User: A phenylalanine in a loop of my target, a bacterial TfoX N-terminal domain-containing protein, sits among several side chains of a nanobody. How do the proteins meet around it?

Target: MPWKKASPSLIELLEKTVVKYPCDRRFMFGSPTFFINNNMFAGVHQDTVILRLSEADRQRIYARYPDVKPFTPMAGRPMKEYAALPENIVKNAAVFGEWLGRSFDFTRSLPPKKSGRKK

Starting nanobody: QVQLVESGGGMVQPGGSLRLSCAASGFTFSSHPMSWVRRAPGKGPEWVSTIGSDGSSSSYADSVKGRFTISRDNAKNTLYLQMNSLKPEDTALYYCATLTYTDGDMIEHWGQGTQVTVSS

Here is the predicted structure of the unmutated complex.
């Protein structure tokens, strides 16, 4: 699949919304990504914001918003824990704020992990 | 296991050129975007460039745009960085990097790096 760099407008929206959550900001491949206890929970991939969500919340978001799809960074292999939210969902501040909050709460509950490789 | 081995570093005068290579194994290279990251003395890591899995698109940090060109040869599992018009501030340990996906995580993998030194 053709690679496309992360949307600057989605980066701005995500950074504005995530500011109220205590988390770590890191850059992965030129795009800001957000971590809690070294677990990723939110980032921007091309024209979507990706959110790590519980299985129950993934079922709810896919049922309620047909344009939200599982995050598939590699063809044929989705990252099952992540939903990809298109711009029309992210621009709705009430909706996006709700789902970002659910993502934060879920990811905060996960066991801490070691950092990715950075040598 | 993922292995990334960088080469092609060295000493060069300002204005010079170097071409870095990264030999990749242990994953399906043609399915992964690849990046170059550098770490200058006393500084944290700085993203340099990313190229998409099929090589048709790329992006660069502002500090290297117009001077560096990322490329890949998927038949040879090799990533390249052509560095032209080198400056002293380009002095760094250069790593190639990729992402893999394990248990719902994205994990960055880096090689050991190759040293580039630009001195007058």
């Amino acid at each position: 699949m053709p690679w496309k760099k992360a949307s600057p407008s989605l980066i701005e929206l995500l950074e504005k919304t995530v500011v109220k959550y205590p988390c770590d900001r890191r850059f992965m491949f030129g795009s800001p990504t957000f971590f809690i206890n070294n677990n990723m929970f939110a980032g921007v991939h091309q024209d979507t914001v990706i959110l790590r969500l519980s299985e129950a919340d993934r079922q709810r978001i896919y049922a309620r918003y047909p344009d939200v799809k599982p995050f598939t960074p590699m063809a044929g292999r989705p990252m099952k824990e992540y939903a990809a939210l298109p711009e029309n969902i992210v621009k709705n501040a009430a909706v996006f704020g709700e789902w970002l909050g659910r993502s934060f709460d879920f990811t905060r509950s996960l066991p801490p992990k070691k950092s990715g490789r950075k040598k | 296991q993922v292995q990334l081995v960088e080469s092609g570093g060295g000493m060069v005068q300002p204005g010079g050129s170097l071409r870095l290579s990264c030999a990749a194994s242990g994953f399906t290279f043609s399915s992964h975007p690849m990046s170059w990251v550098r770490r200058a003395p006393g500084k944290g890591p700085e993203w340099v460039s990313t190229i998409g899995s099929d090589g048709s698109s790329s992006s660069y940090a502002d500090s290297v745009k117009g001077r560096f060109t990322i490329s890949r040869d998927n038949a040879k599992n090799t990533l390249y960085l052509q560095m032209n018009s080198l400056k002293p501030e380009d002095t760094a340990l250069y790593y190639c990097a990729t992402l893999t996906y394990t248990d719902g995580d994205m994990i960055e993998h880096w090689g050991q790096g190759t040293q580039v030194t630009v001195s007058s």

Reply: That residue is target F29, surrounded by binder P33, S35, W47, T50 and L99. Nearby, target W3 lies against binder P33, T50 and S59. The binder's CDR3 loop covers a methionine-rich patch and reaches target R52 and K113. All structures and binding effects here come from computation rather than experiment. Each step is compared with the baseline, the best design so far.

User: What does Y101S do in the binder's CDR3?

Reply: The variant is expected to be a weaker binder. Y101 rests against target P73, M74 and M79, and serine is probably too small and polar to cover that greasy surface. The variant has no reliable predicted pose, so its contacts are unknown.

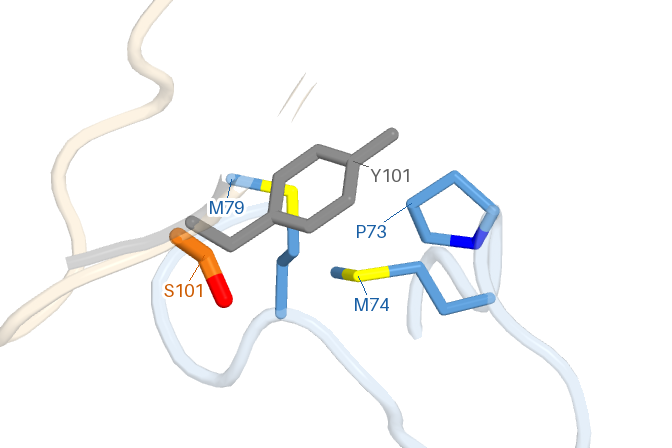
Y101S near target P73, M74 and M79, with the old side chain gray, the new one orange and target residues blue. The close-ups each come from a single predicted structure, whose polar contacts are dashed; the discussion ignores those that don't recur across predictions.

User: And T98D, in the same loop?

Reply: A much weaker binder is expected. T98 only grazes target F29, and the variant cannot be placed with confidence, so contacts do not explain the drop. A charge may be poorly tolerated here, or the loop may depend on threonine for its shape.

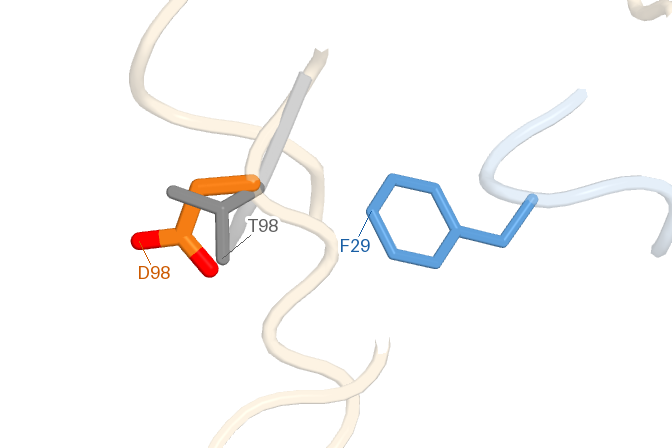
T98D beside target F29.

User: What about T98Y with M106W, both in CDR3?

Reply: This pair is expected to bind more weakly. While T98 hardly meets the target, M106 nestles against target M40, F71 and M79. Large rings might crowd either position, but the new pose is uncertain and neither mutation can be singled out.

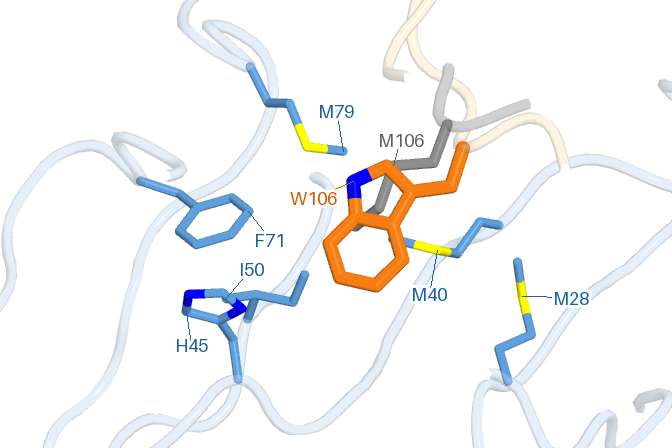
M106W among target residues including M40, F71 and M79.

User: How does D105I fare in CDR3?

Reply: It is expected to make a weaker binder. D105 forms salt bridges with target R52 and K113. No dependable pose emerges for the variant, but isoleucine cannot pair with those positive charges, which plausibly explains the loss.

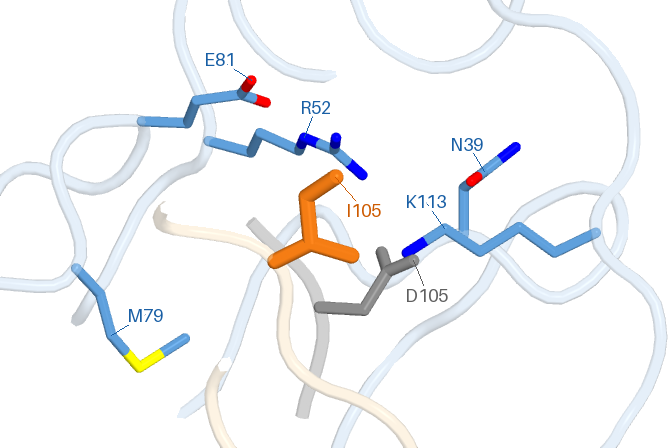
D105I with target R52, K113 and their neighbours.

User: Suppose S59N in CDR2 comes with D103R in CDR3.

Reply: Predicted binding is about the same, so neither is kept. N59 lies against target W3 as serine does. D103 only brushes target R52 and K113, whereas R103 makes backbone hydrogen bonds with target K80 and E81 and a salt bridge with E81. Target F29 gains binder A97 as a partner and loses P33. The new bonds bring no evident net benefit.

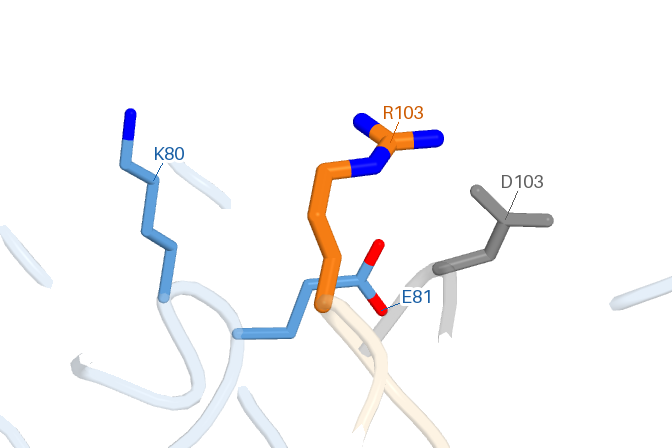
D103R beside target K80 and E81.

User: What if S57F in CDR2 accompanies D105I?

Reply: That is expected to be a much weaker binder. S57 hydrogen-bonds to the backbone of target W3, and phenylalanine lacks the hydroxyl for that. The pose is unresolved, but the drop exceeds that of D105I alone, suggesting that S57F adds to the cost of removing the charge.

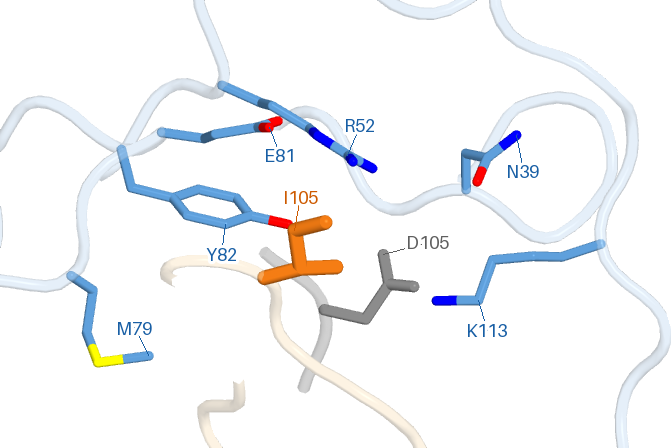
D105I near target R52, Y82 and K113.

User: And S57P with D105E?

Reply: Weaker binding is expected, with no trustworthy pose. Proline removes the hydroxyl that reaches target W3 and constrains the backbone. Glutamate keeps the charge facing target R52 and K113 but holds it farther out. Either mutation could be responsible.

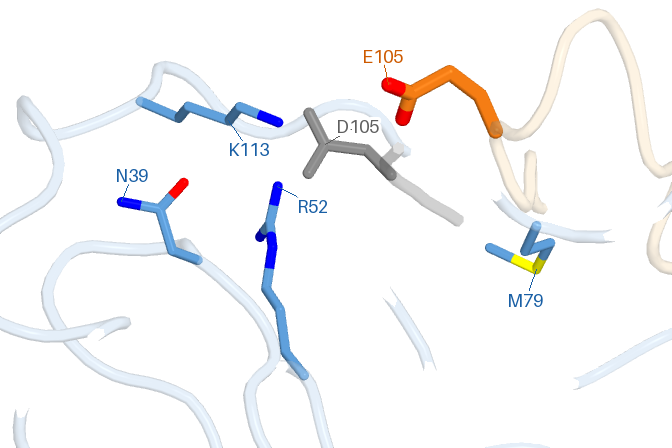
D105E near target N39, R52, M79 and K113.

User: What happens with T98E?

Reply: The expectation is a much weaker binder. Threonine's faint contact with target F29 does not account for this, and glutamate's contacts are uncertain. Every replacement so far, acidic or aromatic, comes with a loss, so threonine may be supporting the base of CDR3.

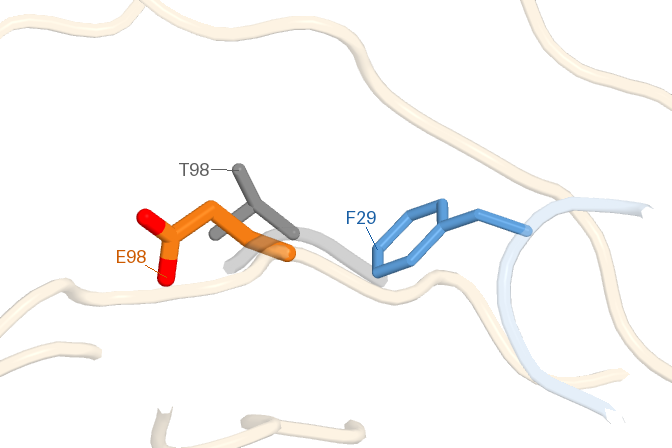
T98E beside target F29.

User: How about S59L alone?

Reply: It is expected to be a weaker binder. S59 sits against target W3, and the leucine variant has no clear pose. Since asparagine is tolerated alongside D103R, this position may prefer a polar side chain, even beside an aromatic ring.

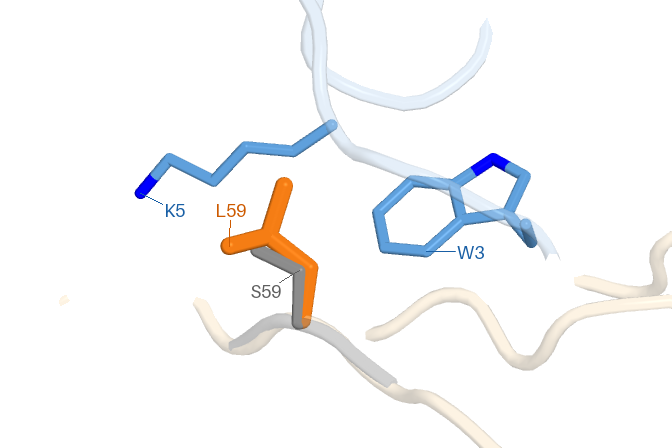
S59L near target W3 and K5.

User: What do S31L in CDR1 and G52S in CDR2 do together?

Reply: They are expected to give a weaker binder, leaving the starting design as the baseline. S31 skims target M74 and G52 skims target W3. Position 52 may lack room for a side chain, but with paired mutations and an unreliable pose, that is a guess.

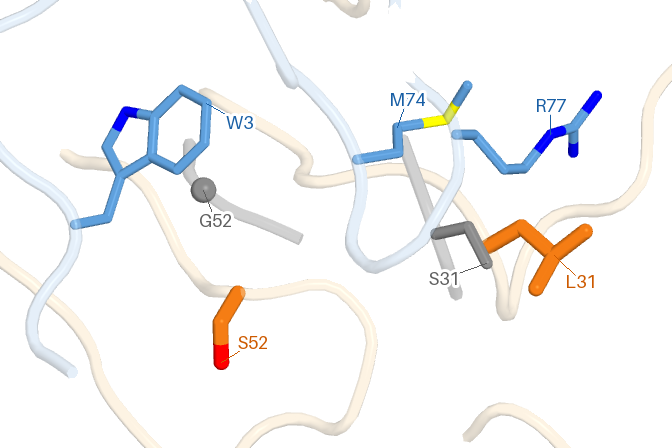
S31L and G52S with target W3, M74 and R77.

User: And S31K by itself?

Reply: This variant is expected to be a stronger binder and becomes the baseline. Like serine, K31 only brushes target M74. The gains appear elsewhere: binder A97 meets target F29, and binder D103 settles against target K80 with a hydrogen bond between their backbones. Lysine may shift how the nanobody sits, though its own contacts do not show how.

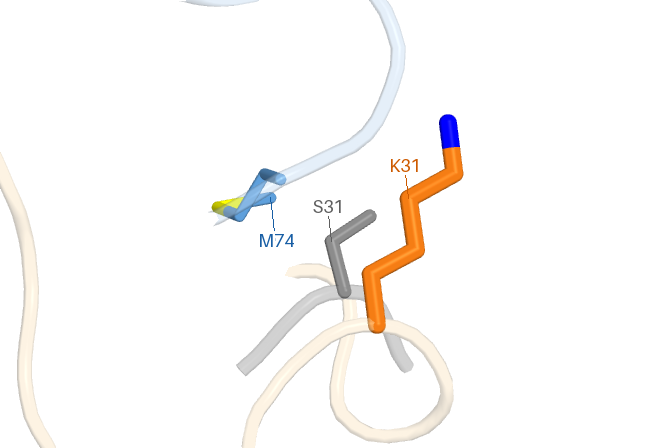
S31K beside target M74.

User: What does P33A do in CDR1?

Reply: Expected binding is essentially unchanged, and the baseline stays. Proline presses against target W3, which alanine hardly reaches. Meanwhile, binder E108 gains contact with target F29, and binder K65 no longer lies near the like charge of target K5. These effects may cancel.

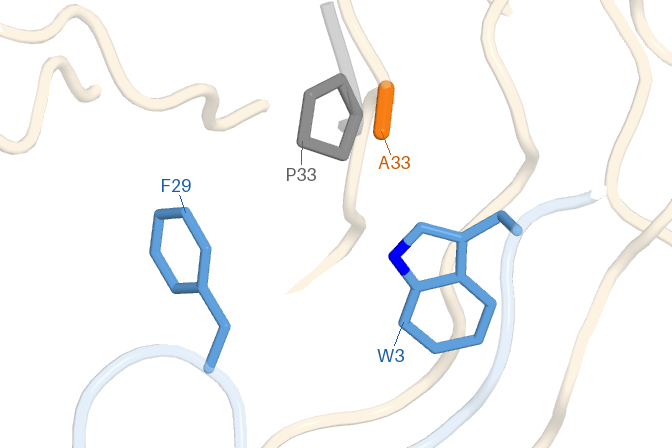
P33A near target W3 and F29.

User: And P33A combined with G104S in CDR3?

Reply: A stronger binder is expected, and both mutations join the baseline. A33 again loosens contact with target W3. S104 keeps glycine's backbone hydrogen bond to target Y82 and adds contact with target E81. Because P33A alone is neutral, serine probably supplies the gain, although it could depend on having alanine at 33.

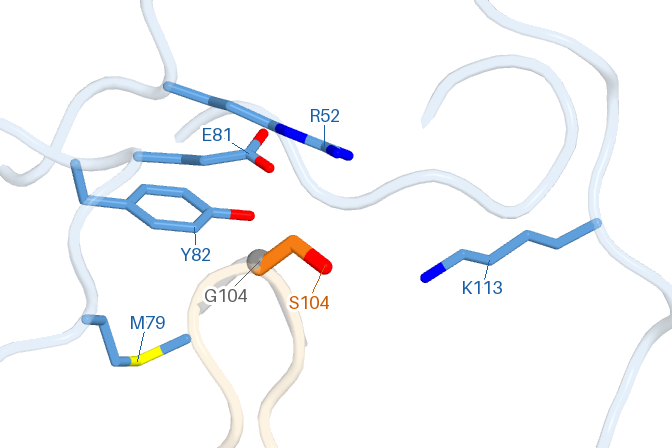
G104S with target E81, Y82 and their neighbours.

User: How about S53T in CDR2 with T102L in CDR3?

Reply: This step is expected to yield a weaker binder. S53 lightly touches target M1, as T102 does target M79, and neither replacement holds a steady contact. Binder D103 also loses its packing against target K80 and its backbone bonds to K80 and E81. Leucine next door may disturb that stretch, but its effect is not isolated.

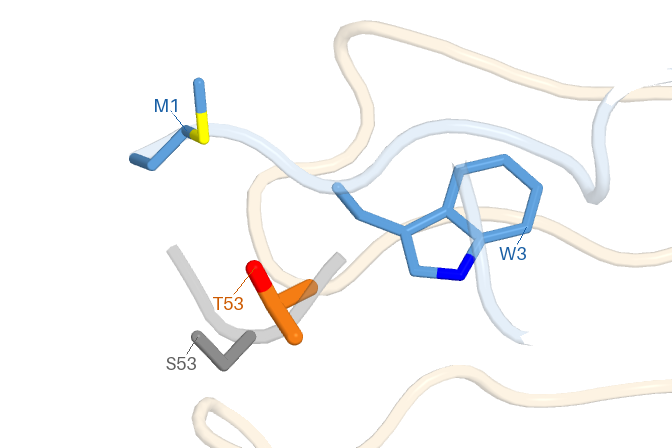
S53T near target M1 and W3.

User: What does E108V do, toward the end of CDR3?

Reply: Binding is expected to weaken. In the baseline, E108 lies against target M28 and F29, while valine reaches only F29. Glutamate's longer side chain seems to offer reach that a more hydrophobic but shorter one cannot replace.

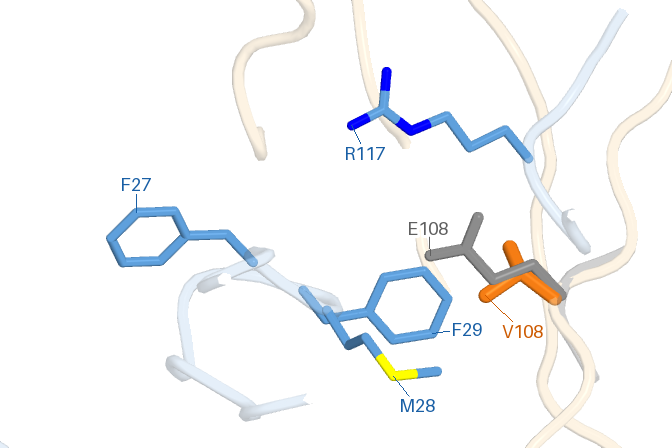
E108V with target F27, M28, F29 and R117.

User: And S104D?

Reply: It is expected to bind about equally well, so serine stays. Aspartate keeps the backbone bond to target Y82 and the contact with E81, leans on target R52, and adds salt bridges with R52 and K113. However, it also brings negative charge close to E81, and that repulsion may offset the attraction.

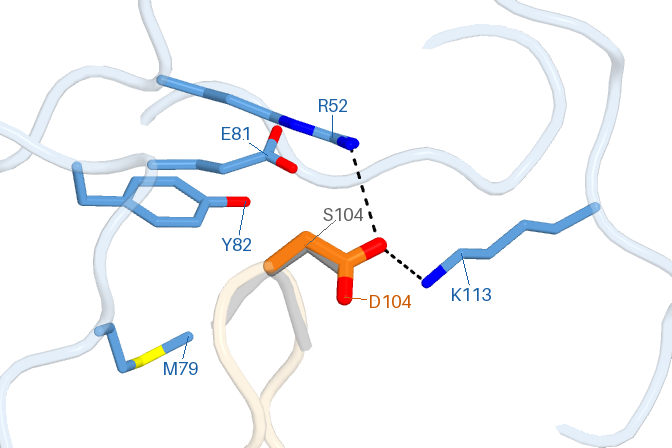
S104D among target R52, E81, Y82 and K113.

User: What about L99F with D103K, both in CDR3?

Reply: Together they are expected to make a much weaker binder. F99 touches target M28 as well as leucine's partner, F29. K103 keeps the backbone bonds with target K80 and E81 but no longer packs against K80, and binder M106 loses target F71. The larger ring may displace CDR3, an inference consistent with the earlier tolerance of a positive residue at 103, but neither mutation is tested alone.

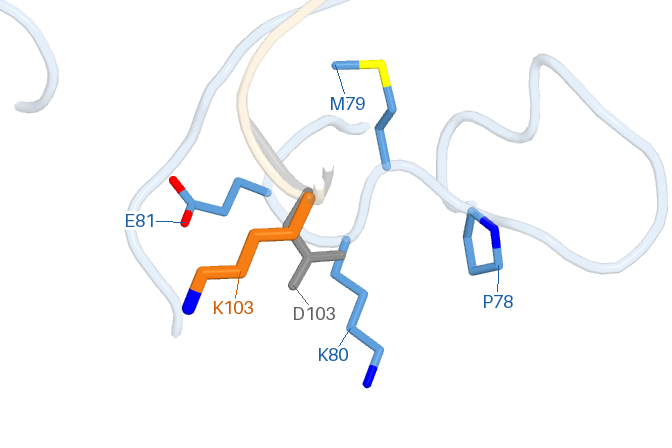
D103K near target P78, M79, K80 and E81.

User: How does T50I fare in CDR2?

Reply: It is expected to be a stronger binder and becomes the baseline. By this stage T50 contacts only target W3, whereas isoleucine spans W3 and F29. An entirely hydrocarbon side chain plausibly suits those rings, apparently enough to outweigh binder A97 losing target F29 and binder M106 losing target M79.

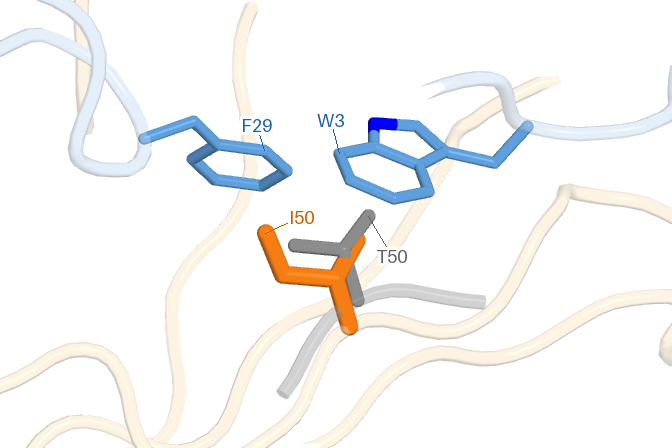
T50I with target W3 and F29.

User: Which design comes out best overall?

Reply: The one carrying S31K, P33A, T50I and G104S. It is expected to be a much stronger binder than the start, and its interface is confidently predicted.

Final nanobody: QVQLVESGGGMVQPGGSLRLSCAASGFTFSKHAMSWVRRAPGKGPEWVSIIGSDGSSSSYADSVKGRFTISRDNAKNTLYLQMNSLKPEDTALYYCATLTYTDSDMIEHWGQGTQVTVSS

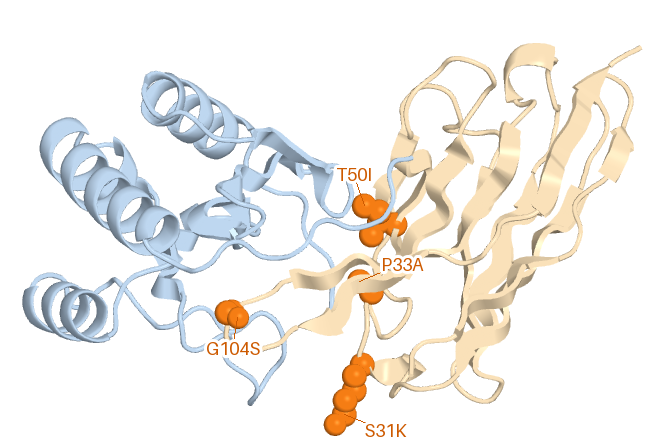
The whole final complex, with the target pale blue, the binder pale orange and side chains that differ from the start as orange spheres.

User: So what does this target want from a binder?

Reply: The predictions favor hydrophobic cover for target F29 from binder W47, I50 and L99, with I50 also reaching target W3. Around W3, they favor small polar residues at binder 57 and 59. The methionine-rich surface suits an aromatic Y101 and a flexible M106, joined in the final design by K31 and H32 against target M74.

At the polar edge, they favor binder D105 paired with target K113, backbone bonds from binder 103 to target K80 and E81, and serine or aspartate at 104. Glutamate is preferred to valine at 108.

They argue against acids at 98, serine at 101, leucine at 59 and isoleucine at 105. Larger aromatics at 57, 99 and 106 also look unfavorable, though that evidence comes only from paired mutations.